# Antibody Fv variants against ribosomal protein uS10

The target was small ribosomal subunit protein uS10 from Rhodopirellula baltica.

Target sequence: MSTGPSEVIRIRMEAYDHAVLDQSARDIVDTVKATASIVHGPIPLPTRIERYTVLSSPFVNKKARQQYEIRTHKRLVDIVQASAKTIEALNKLSLPAGVDIKIKASAR

Starting Fv, numbered sequentially along each chain: VH: QVQLVQSGAEVKKPGASVKVSCKAFGYIFTNYYIHWVRQAPGQGLEWVGWIKINRGKTNYAQKFQGRVTMTRDTSISTAYMELSRLRSDDTAVYYCARSNKIFFILDIWGQGTMVTVSS VL: DIQMTQSPSSVSASVGDRVTIACRASESIGSTLNWYQQRPGKAPQLLIYAASFLQSGVPSRFSGSGSGTDFTLTINSLQPEDFATYYCQQGLQSPVTFGGGTKLEIK

Predicted structure:
Amino acid sequence: MSTGPSEVIRIRMEAYDHAVLDQSARDIVDTVKATASIVHGPIPLPTRIERYTVLSSPFVNKKARQQYEIRTHKRLVDIVQASAKTIEALNKLSLPAGVDIKIKASAR
Amino acid sequence: QVQLVQSGAEVKKPGASVKVSCKAFGYIFTNYYIHWVRQAPGQGLEWVGWIKINRGKTNYAQKFQGRVTMTRDTSISTAYMELSRLRSDDTAVYYCARSNKIFFILDIWGQGTMVTVSS
Amino acid sequence: DIQMTQSPSSVSASVGDRVTIACRASESIGSTLNWYQQRPGKAPQLLIYAASFLQSGVPSRFSGSGSGTDFTLTINSLQPEDFATYYCQQGLQSPVTFGGGTKLEIK
């Protein structure tokens, strides 16, 4: 047990493919648990939706418009007081190329 | 054998640009980040930024924002750092180094590229 | 941004000595602290990652400890090849930051 403030490492995960994202989040959570660190999540965050209108004809008309969307799925995983063993194990984890990771720390 | 091999030394005048290359061998290039770290003569290590090789996303230290561009060519497993509007205090050895996506552990380093900026 | 402070800035020691180098982070980084060795004229090399794990090929006379904000690198029984500069680095977040370095010199 730490005698100082609780450290929380917040892992923000994003991907276009929610199934890949969810499996990666499970892999992270399982790794943290296997190394006896405390984990919270995965917590789903609001999906970012980007919409694009593309004209499908050289002649502009409303019925020739097509709309495409790109969905960015997001998950949050918090690790409380991550041990050196947890960091080492996470460093060895192989995550798919389509999963983006951002990490922040806080003293709580 | 996992390694990073960088382009050769450059001598530039103030106001010019330099583009340093970093070719990766022995691993799946797209699975990692490439960081650029510089070291002025007699000084410590200064982080310039990273590029996520798969999608080409970048993150630059504030000091270099607007002057540095990091790119990559995945077909030849090569990362690039271009620094523009060079000043004499940009004289340094520029290193590339790789890391995993989760924690920034710089486990493999290039040999370094000396960039000298002088009038 | 997370500031990394190393001490001492230099140390003079003899072969066979035990040396301890300190590194402090301005805010908690858990165990995401890495150590690098840079021999004169060479690129840095990873020595220790995650505060206490030795990189492959690193001799066991090197060890690391600490968590949170305070970390140490210890070299037991110095060898001639250990005379180099050592850097700590936080691997938690961008911007990536290094300590100012500790130069280990022959006495």

All structures and binding outcomes here were computed rather than measured.

## Step 1: heavy arginine 55 to phenylalanine and isoleucine 105 to threonine

The binder with these substitutions was predicted to be comparable to the starting design, and neither was kept. Heavy Phe55 still lay against target Tyr16, but gave up arginine's salt bridge to target Asp100 and hydrogen bond to the Gly98 backbone. Heavy Thr105 replaced packing against target Asn91 with a hydrogen bond, so gains and losses may have cancelled.

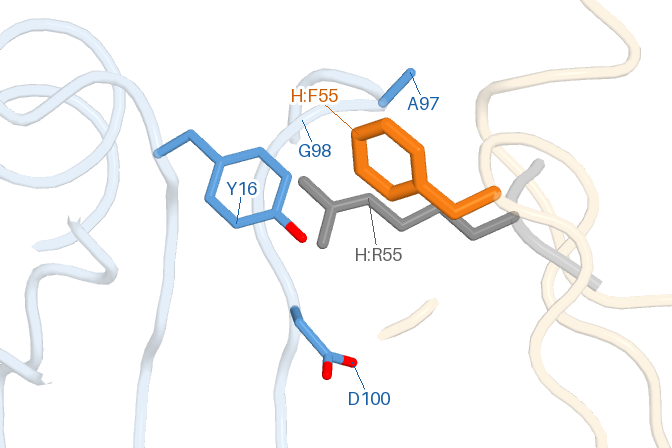
Heavy arginine 55 to phenylalanine, with the old side chain gray, the new one orange and target Tyr16, Gly98 and Asp100 blue. Each close-up shows one of several predicted models, with close polar atoms joined by dashes; the text goes by what most predictions agree on, which may be fewer bonds.

## Step 2: heavy asparagine 100 to threonine and isoleucine 105 to histidine

When this pair was modeled, the complex was less stable than with the starting design. Heavy Asn100 had bonded to the backbone of target Asn91, while heavy Ile105 rested against that residue. Both replacements hydrogen-bonded to Asn91, so the local contacts did not explain the decline. Farther away, light Ser28 lost its bond to target Glu7.

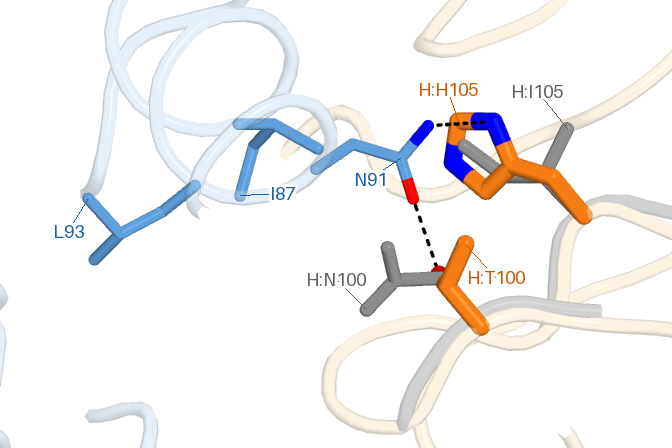
Heavy asparagine 100 to threonine and isoleucine 105 to histidine, near target Asn91.

## Step 3: heavy lysine 52 to arginine

Following this substitution, predicted binding was essentially unchanged, and the starting design stayed. Heavy Arg52 preserved lysine's salt bridge to target Asp100 and bond to the Val99 backbone, and also reached the Ala97 backbone. Heavy Lys101 meanwhile lost its bonds to target Ala97 and Val99, suggesting competition for the same loop.

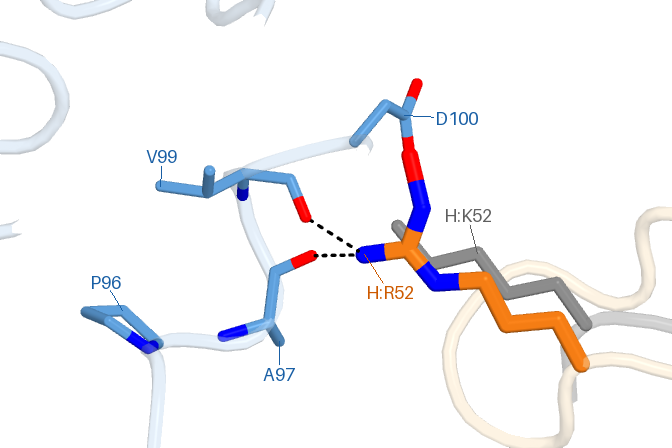
Heavy lysine 52 to arginine, with target Ala97, Val99 and Asp100.

## Step 4: heavy isoleucine 102 to valine

The valine variant was predicted to engage the target about as strongly as the starting design, and was set aside. Heavy Ile102 had nestled against target Leu90, Leu95 and Ile103, which the shorter valine only grazed. New backbone hydrogen bonds nearby may have compensated.

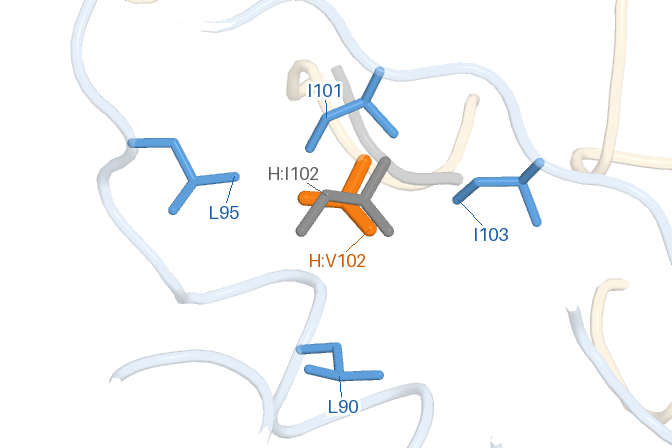
Heavy isoleucine 102 to valine, among target Leu90, Leu95, Ile101 and Ile103.

## Step 5: heavy lysine 52 to arginine and light threonine 32 to leucine

The binder with both substitutions was a comparable predicted hit to the starting design, which remained in place. Light Leu32 touched target Ile103, whereas threonine had touched Ile87, and the binder shifted on the target. Heavy Arg52 retained only the salt bridge to target Asp100.

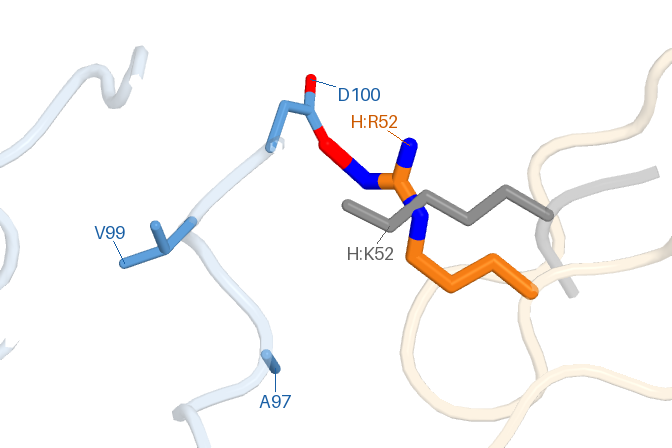
Heavy lysine 52 to arginine, beside target Ala97, Val99 and Asp100.

## Step 6: heavy lysine 101 to phenylalanine

When phenylalanine was modeled here, the complex was about as stable as before, and lysine stayed. Heavy Lys101 had hydrogen-bonded to the backbone of target Pro96, Ala97 and Val99. The ring instead leaned on target Leu95, apparently an even exchange of polar contacts for hydrophobic ones.

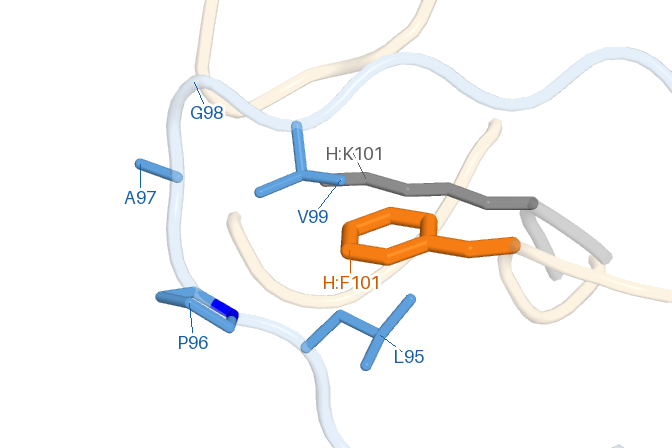
Heavy lysine 101 to phenylalanine, along target Leu95 to Val99.

## Step 7: light alanine 50 to isoleucine and leucine 92 to tyrosine

Following these substitutions, predicted binding fell below that of the starting design. Light Ile50 met target Ile87, as alanine had. Light Tyr92 gained a hydrogen bond to target Glu7 but lost leucine's contacts with target Ile9 and Ile103. That lost hydrophobic packing was a plausible cause, though neither substitution was tested alone.

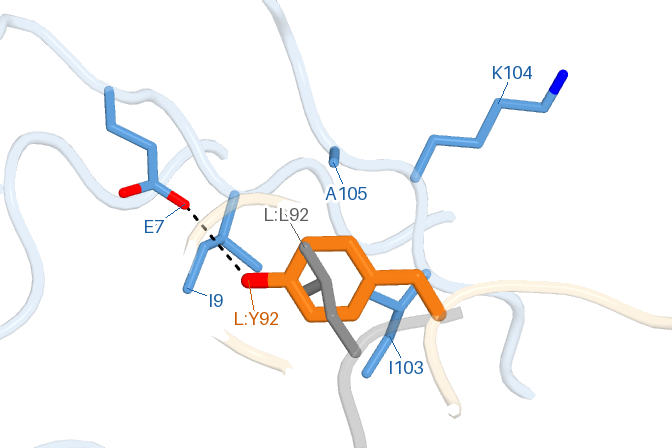
Light leucine 92 to tyrosine, with target Glu7, Ile9, Ile103 and Ala105.

## Step 8: heavy lysine 52 to arginine and asparagine 100 to glycine

This variant was predicted to engage the target slightly more strongly than the starting design, and became the best design so far. Heavy Arg52 held the salt bridge to target Asp100 without lysine's bond to Val99, and heavy Gly100 gave up the bond to target Asn91. These losses did not explain the gain. Arginine alone had been neutral, which pointed to glycine or the combination.

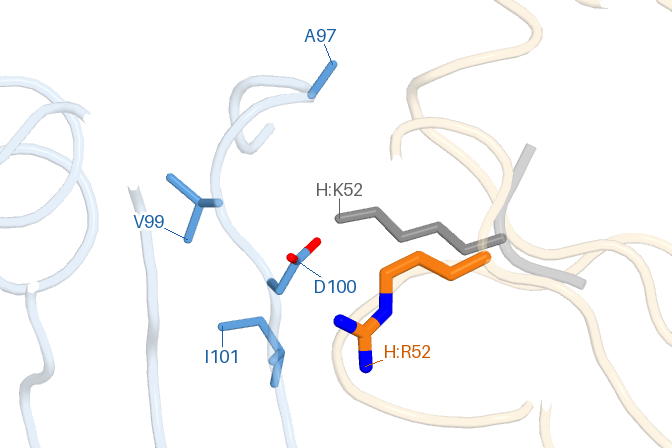
Heavy lysine 52 to arginine, near target Val99, Asp100 and Ile101.

## Step 9: heavy asparagine 31 to phenylalanine

The binder with this substitution was computed to be on a par with the best design so far, and was not carried forward. Heavy Asn31 had made no lasting target contact, and phenylalanine merely brushed target Ser94, a small polar residue with little surface to offer a ring.

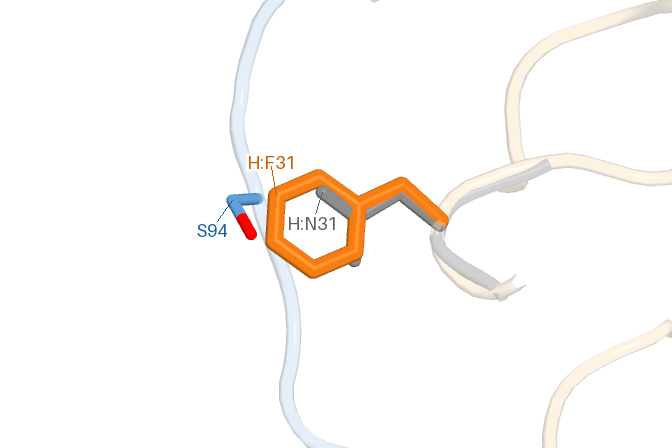
Heavy asparagine 31 to phenylalanine near target Ser94, with the old binder overlaid on the new pose.

## Step 10: heavy arginine 55 to asparagine

When asparagine was modeled here, the complex was greatly stabilized, and this became the best design so far. Heavy Arg55 had formed a salt bridge with target Asp100. Asparagine instead sat against target Ala97 and bonded to its backbone. Also in CDR-H2, heavy Arg52 gained bonds to the backbone of target Leu95 and Pro96, and heavy Asn54 to that of Leu95. The shorter side chain probably let the binder and target loops fit more closely.

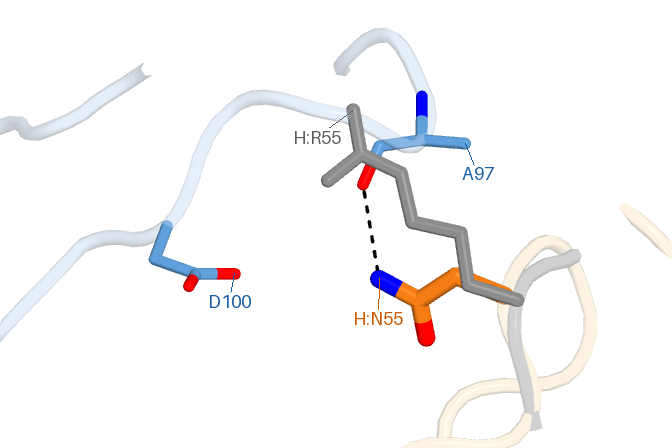
Heavy arginine 55 to asparagine near target Ala97 and Asp100, with the old binder overlaid on the new pose.

## Step 11: heavy glycine 100 to valine and light phenylalanine 53 to glutamine

Following this pair, predicted binding stayed level with the best design so far, and neither was kept. Heavy Val100 settled against target Asn91, which glycine had hardly reached. Light Gln53 kept contact with target Ala84 but lost the ring's packing on Lys85 and Glu88, possibly offsetting that gain.

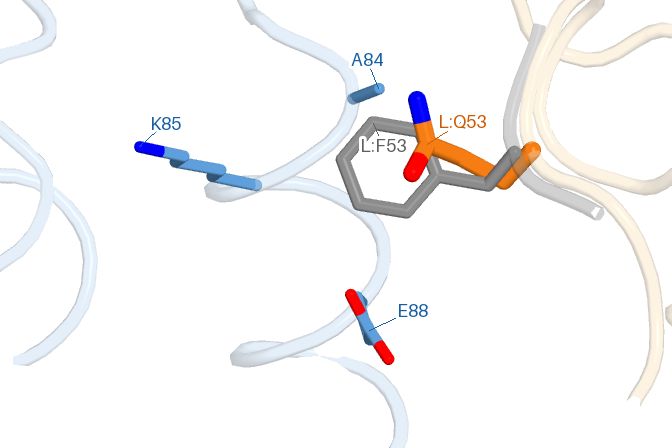
Light phenylalanine 53 to glutamine, with target Ala84, Lys85 and Glu88.

## Step 12: light alanine 50 to leucine

The leucine variant was predicted to engage the target less strongly than the best design so far. Light Ala50 had fitted against Ala84 and Ile87 on a target helix, whereas leucine met Ile87 and Glu88. Across the interface, heavy Arg52 lost its salt bridge and heavy Asn54 its bond to target Leu95. Extra bulk at the helix may have disturbed how the whole Fv sat.

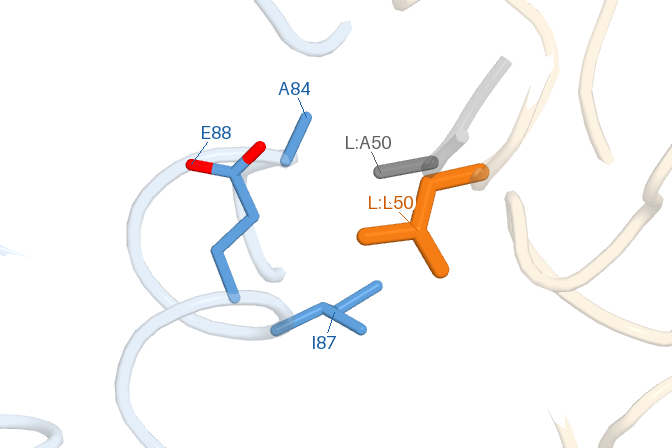
Light alanine 50 to leucine, with target Ala84, Ile87 and Glu88.

## Step 13: heavy lysine 101 to glutamine

The binder with glutamine here was a stronger predicted hit than the best design so far, and replaced it. Both residues hydrogen-bonded to the backbone of target Leu95, and lysine had also packed against it, so the contacts gave no clear explanation. A neutral amide may have been less costly to shield from water than a charged amine.

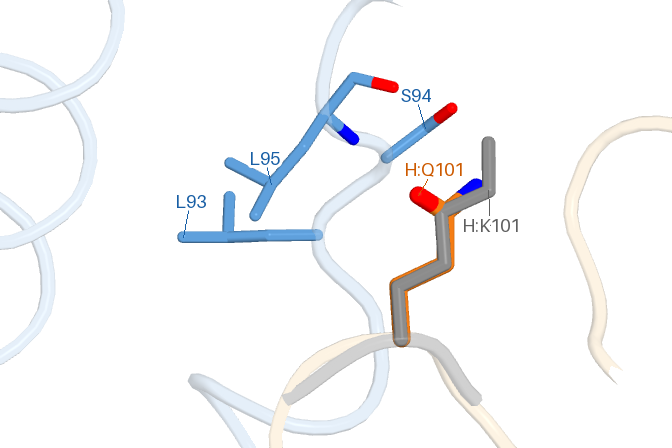
Heavy lysine 101 to glutamine, beside target Leu93, Ser94 and Leu95.

## Step 14: heavy isoleucine 102 to alanine

When alanine was modeled here, the complex was destabilized relative to the best design so far. From CDR-H3, heavy Ile102 had reached a hydrophobic cluster of target Ile28, Leu90, Leu93 and Ile101. Alanine touched only Leu90, and heavy Gln101 lost its bond to target Leu95. Valine had been tolerated in the starting design, so alanine probably removed too much nonpolar surface.

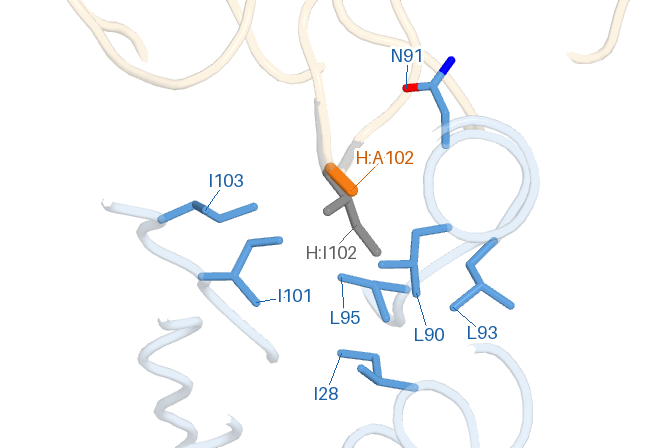
Heavy isoleucine 102 to alanine, among target Ile28, Leu90, Leu93 and Ile101.

## Step 15: light glycine 30 to valine and phenylalanine 53 to leucine

Following these substitutions, predicted binding improved slightly on the best design so far, and both were carried forward. Light Gly30 had only skimmed target Glu7 and Ala105, but valine packed against target Ile9, as heavy Phe103 now did too. Light Leu53 preserved the ring's contacts with target Ala84 and Glu88. Covering Ile9 may have helped, although the two substitutions were not separated.

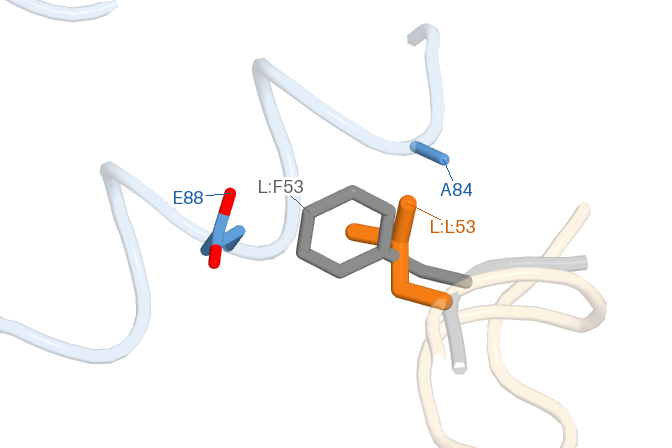
Light phenylalanine 53 to leucine, with target Ala84 and Glu88.

## Step 16: light serine 52 to leucine

This variant was expected to engage the target about as strongly as the best design so far, and serine stayed. Light Leu52 turned a glancing contact with target Ala84 into a fuller one. Light Ala50 and Leu53 already touched that small residue, perhaps leaving little to gain.

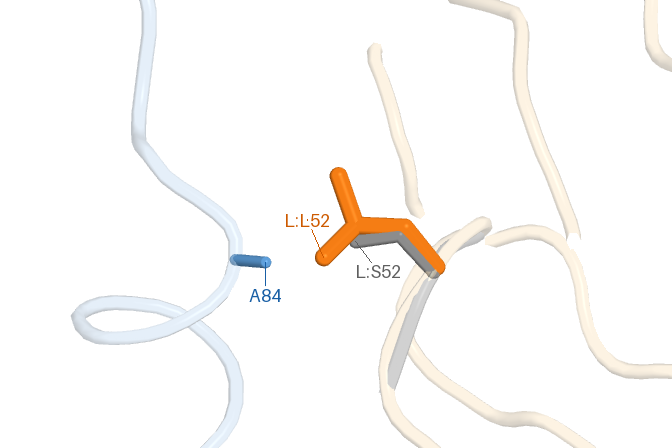
Light serine 52 to leucine, beside target Ala84.

## Step 17: light serine 28 to arginine

The binder with arginine here roughly matched the best design so far in predicted binding, and was not kept. Light Arg28 replaced serine's hydrogen bond to target Glu7 with packing and a salt bridge. The cost of ordering a long, well-hydrated side chain may have absorbed the benefit.

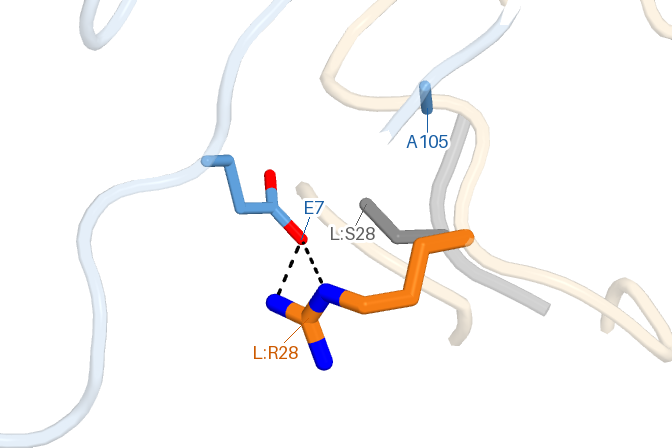
Light serine 28 to arginine, with target Glu7 and Ala105.

## Step 18: heavy phenylalanine 103 to tryptophan

When tryptophan was modeled here, stability was about that of the best design so far, and phenylalanine stayed. Heavy Trp103 kept the contacts with target Ile9, Ile87, Leu90 and Ile103, reached Asn91 and bonded to the Ile87 backbone. However, heavy Ile102 lost target Ile28, Leu93 and Ile101 while gaining Leu95, so the larger ring seemed to profit at its neighbor's expense.

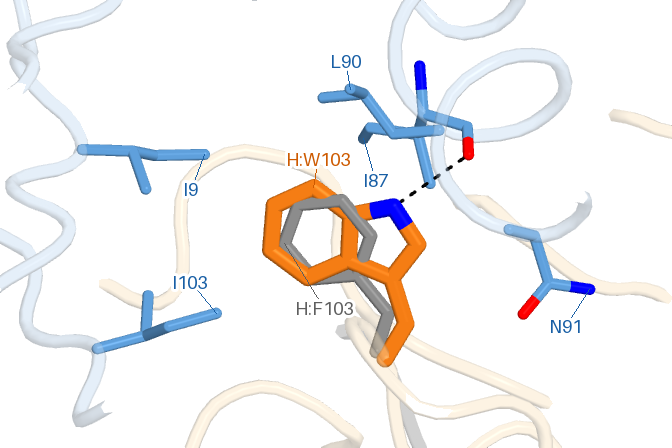
Heavy phenylalanine 103 to tryptophan, among target Ile9, Ile87, Leu90, Asn91 and Ile103.

## The final design

The best design overall came from step 15 and was predicted to bind far better than the start, with a confidently modeled interface. It carried heavy Arg52, Asn55, Gly100 and Gln101, and light Val30 and Leu53.

Final sequence: VH: QVQLVQSGAEVKKPGASVKVSCKAFGYIFTNYYIHWVRQAPGQGLEWVGWIRINNGKTNYAQKFQGRVTMTRDTSISTAYMELSRLRSDDTAVYYCARSGQIFFILDIWGQGTMVTVSS VL: DIQMTQSPSSVSASVGDRVTIACRASESIVSTLNWYQQRPGKAPQLLIYAASLLQSGVPSRFSGSGSGTDFTLTINSLQPEDFATYYCQQGLQSPVTFGGGTKLEIK

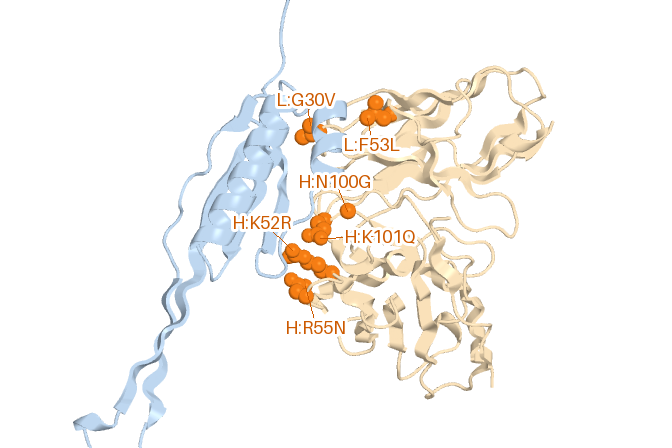
The whole final complex, with the target pale blue, the binder pale orange and side chains that differ from the start as orange spheres.

## What the predictions favored

At the core, the predictions favored sizable hydrophobic side chains at heavy 102 and 103, covering the patch formed by target Ile28, Ile87 and Leu90 in the helices and Ile9, Ile101 and Ile103 in the strands. Isoleucine and phenylalanine sufficed. Light Val30 and Leu92 extended that cover along the strands, while a small light Ala50 suited the helix.

Along the target loop from Ser94 to Val99, they favored neutral amides that bonded to the backbone: above all asparagine at heavy 55, and also glutamine at heavy 101. A positive residue at heavy 52 paired with target Asp100, as did heavy Lys57 in the final design.

The substitutions to avoid were alanine at heavy 102 and leucine at light 50. Light Ile50 with Tyr92, and heavy Thr100 with His105, were disfavored as pairs. Larger side chains at heavy 31, light 28 and light 52 brought no predicted gain, even where they added packing or a salt bridge.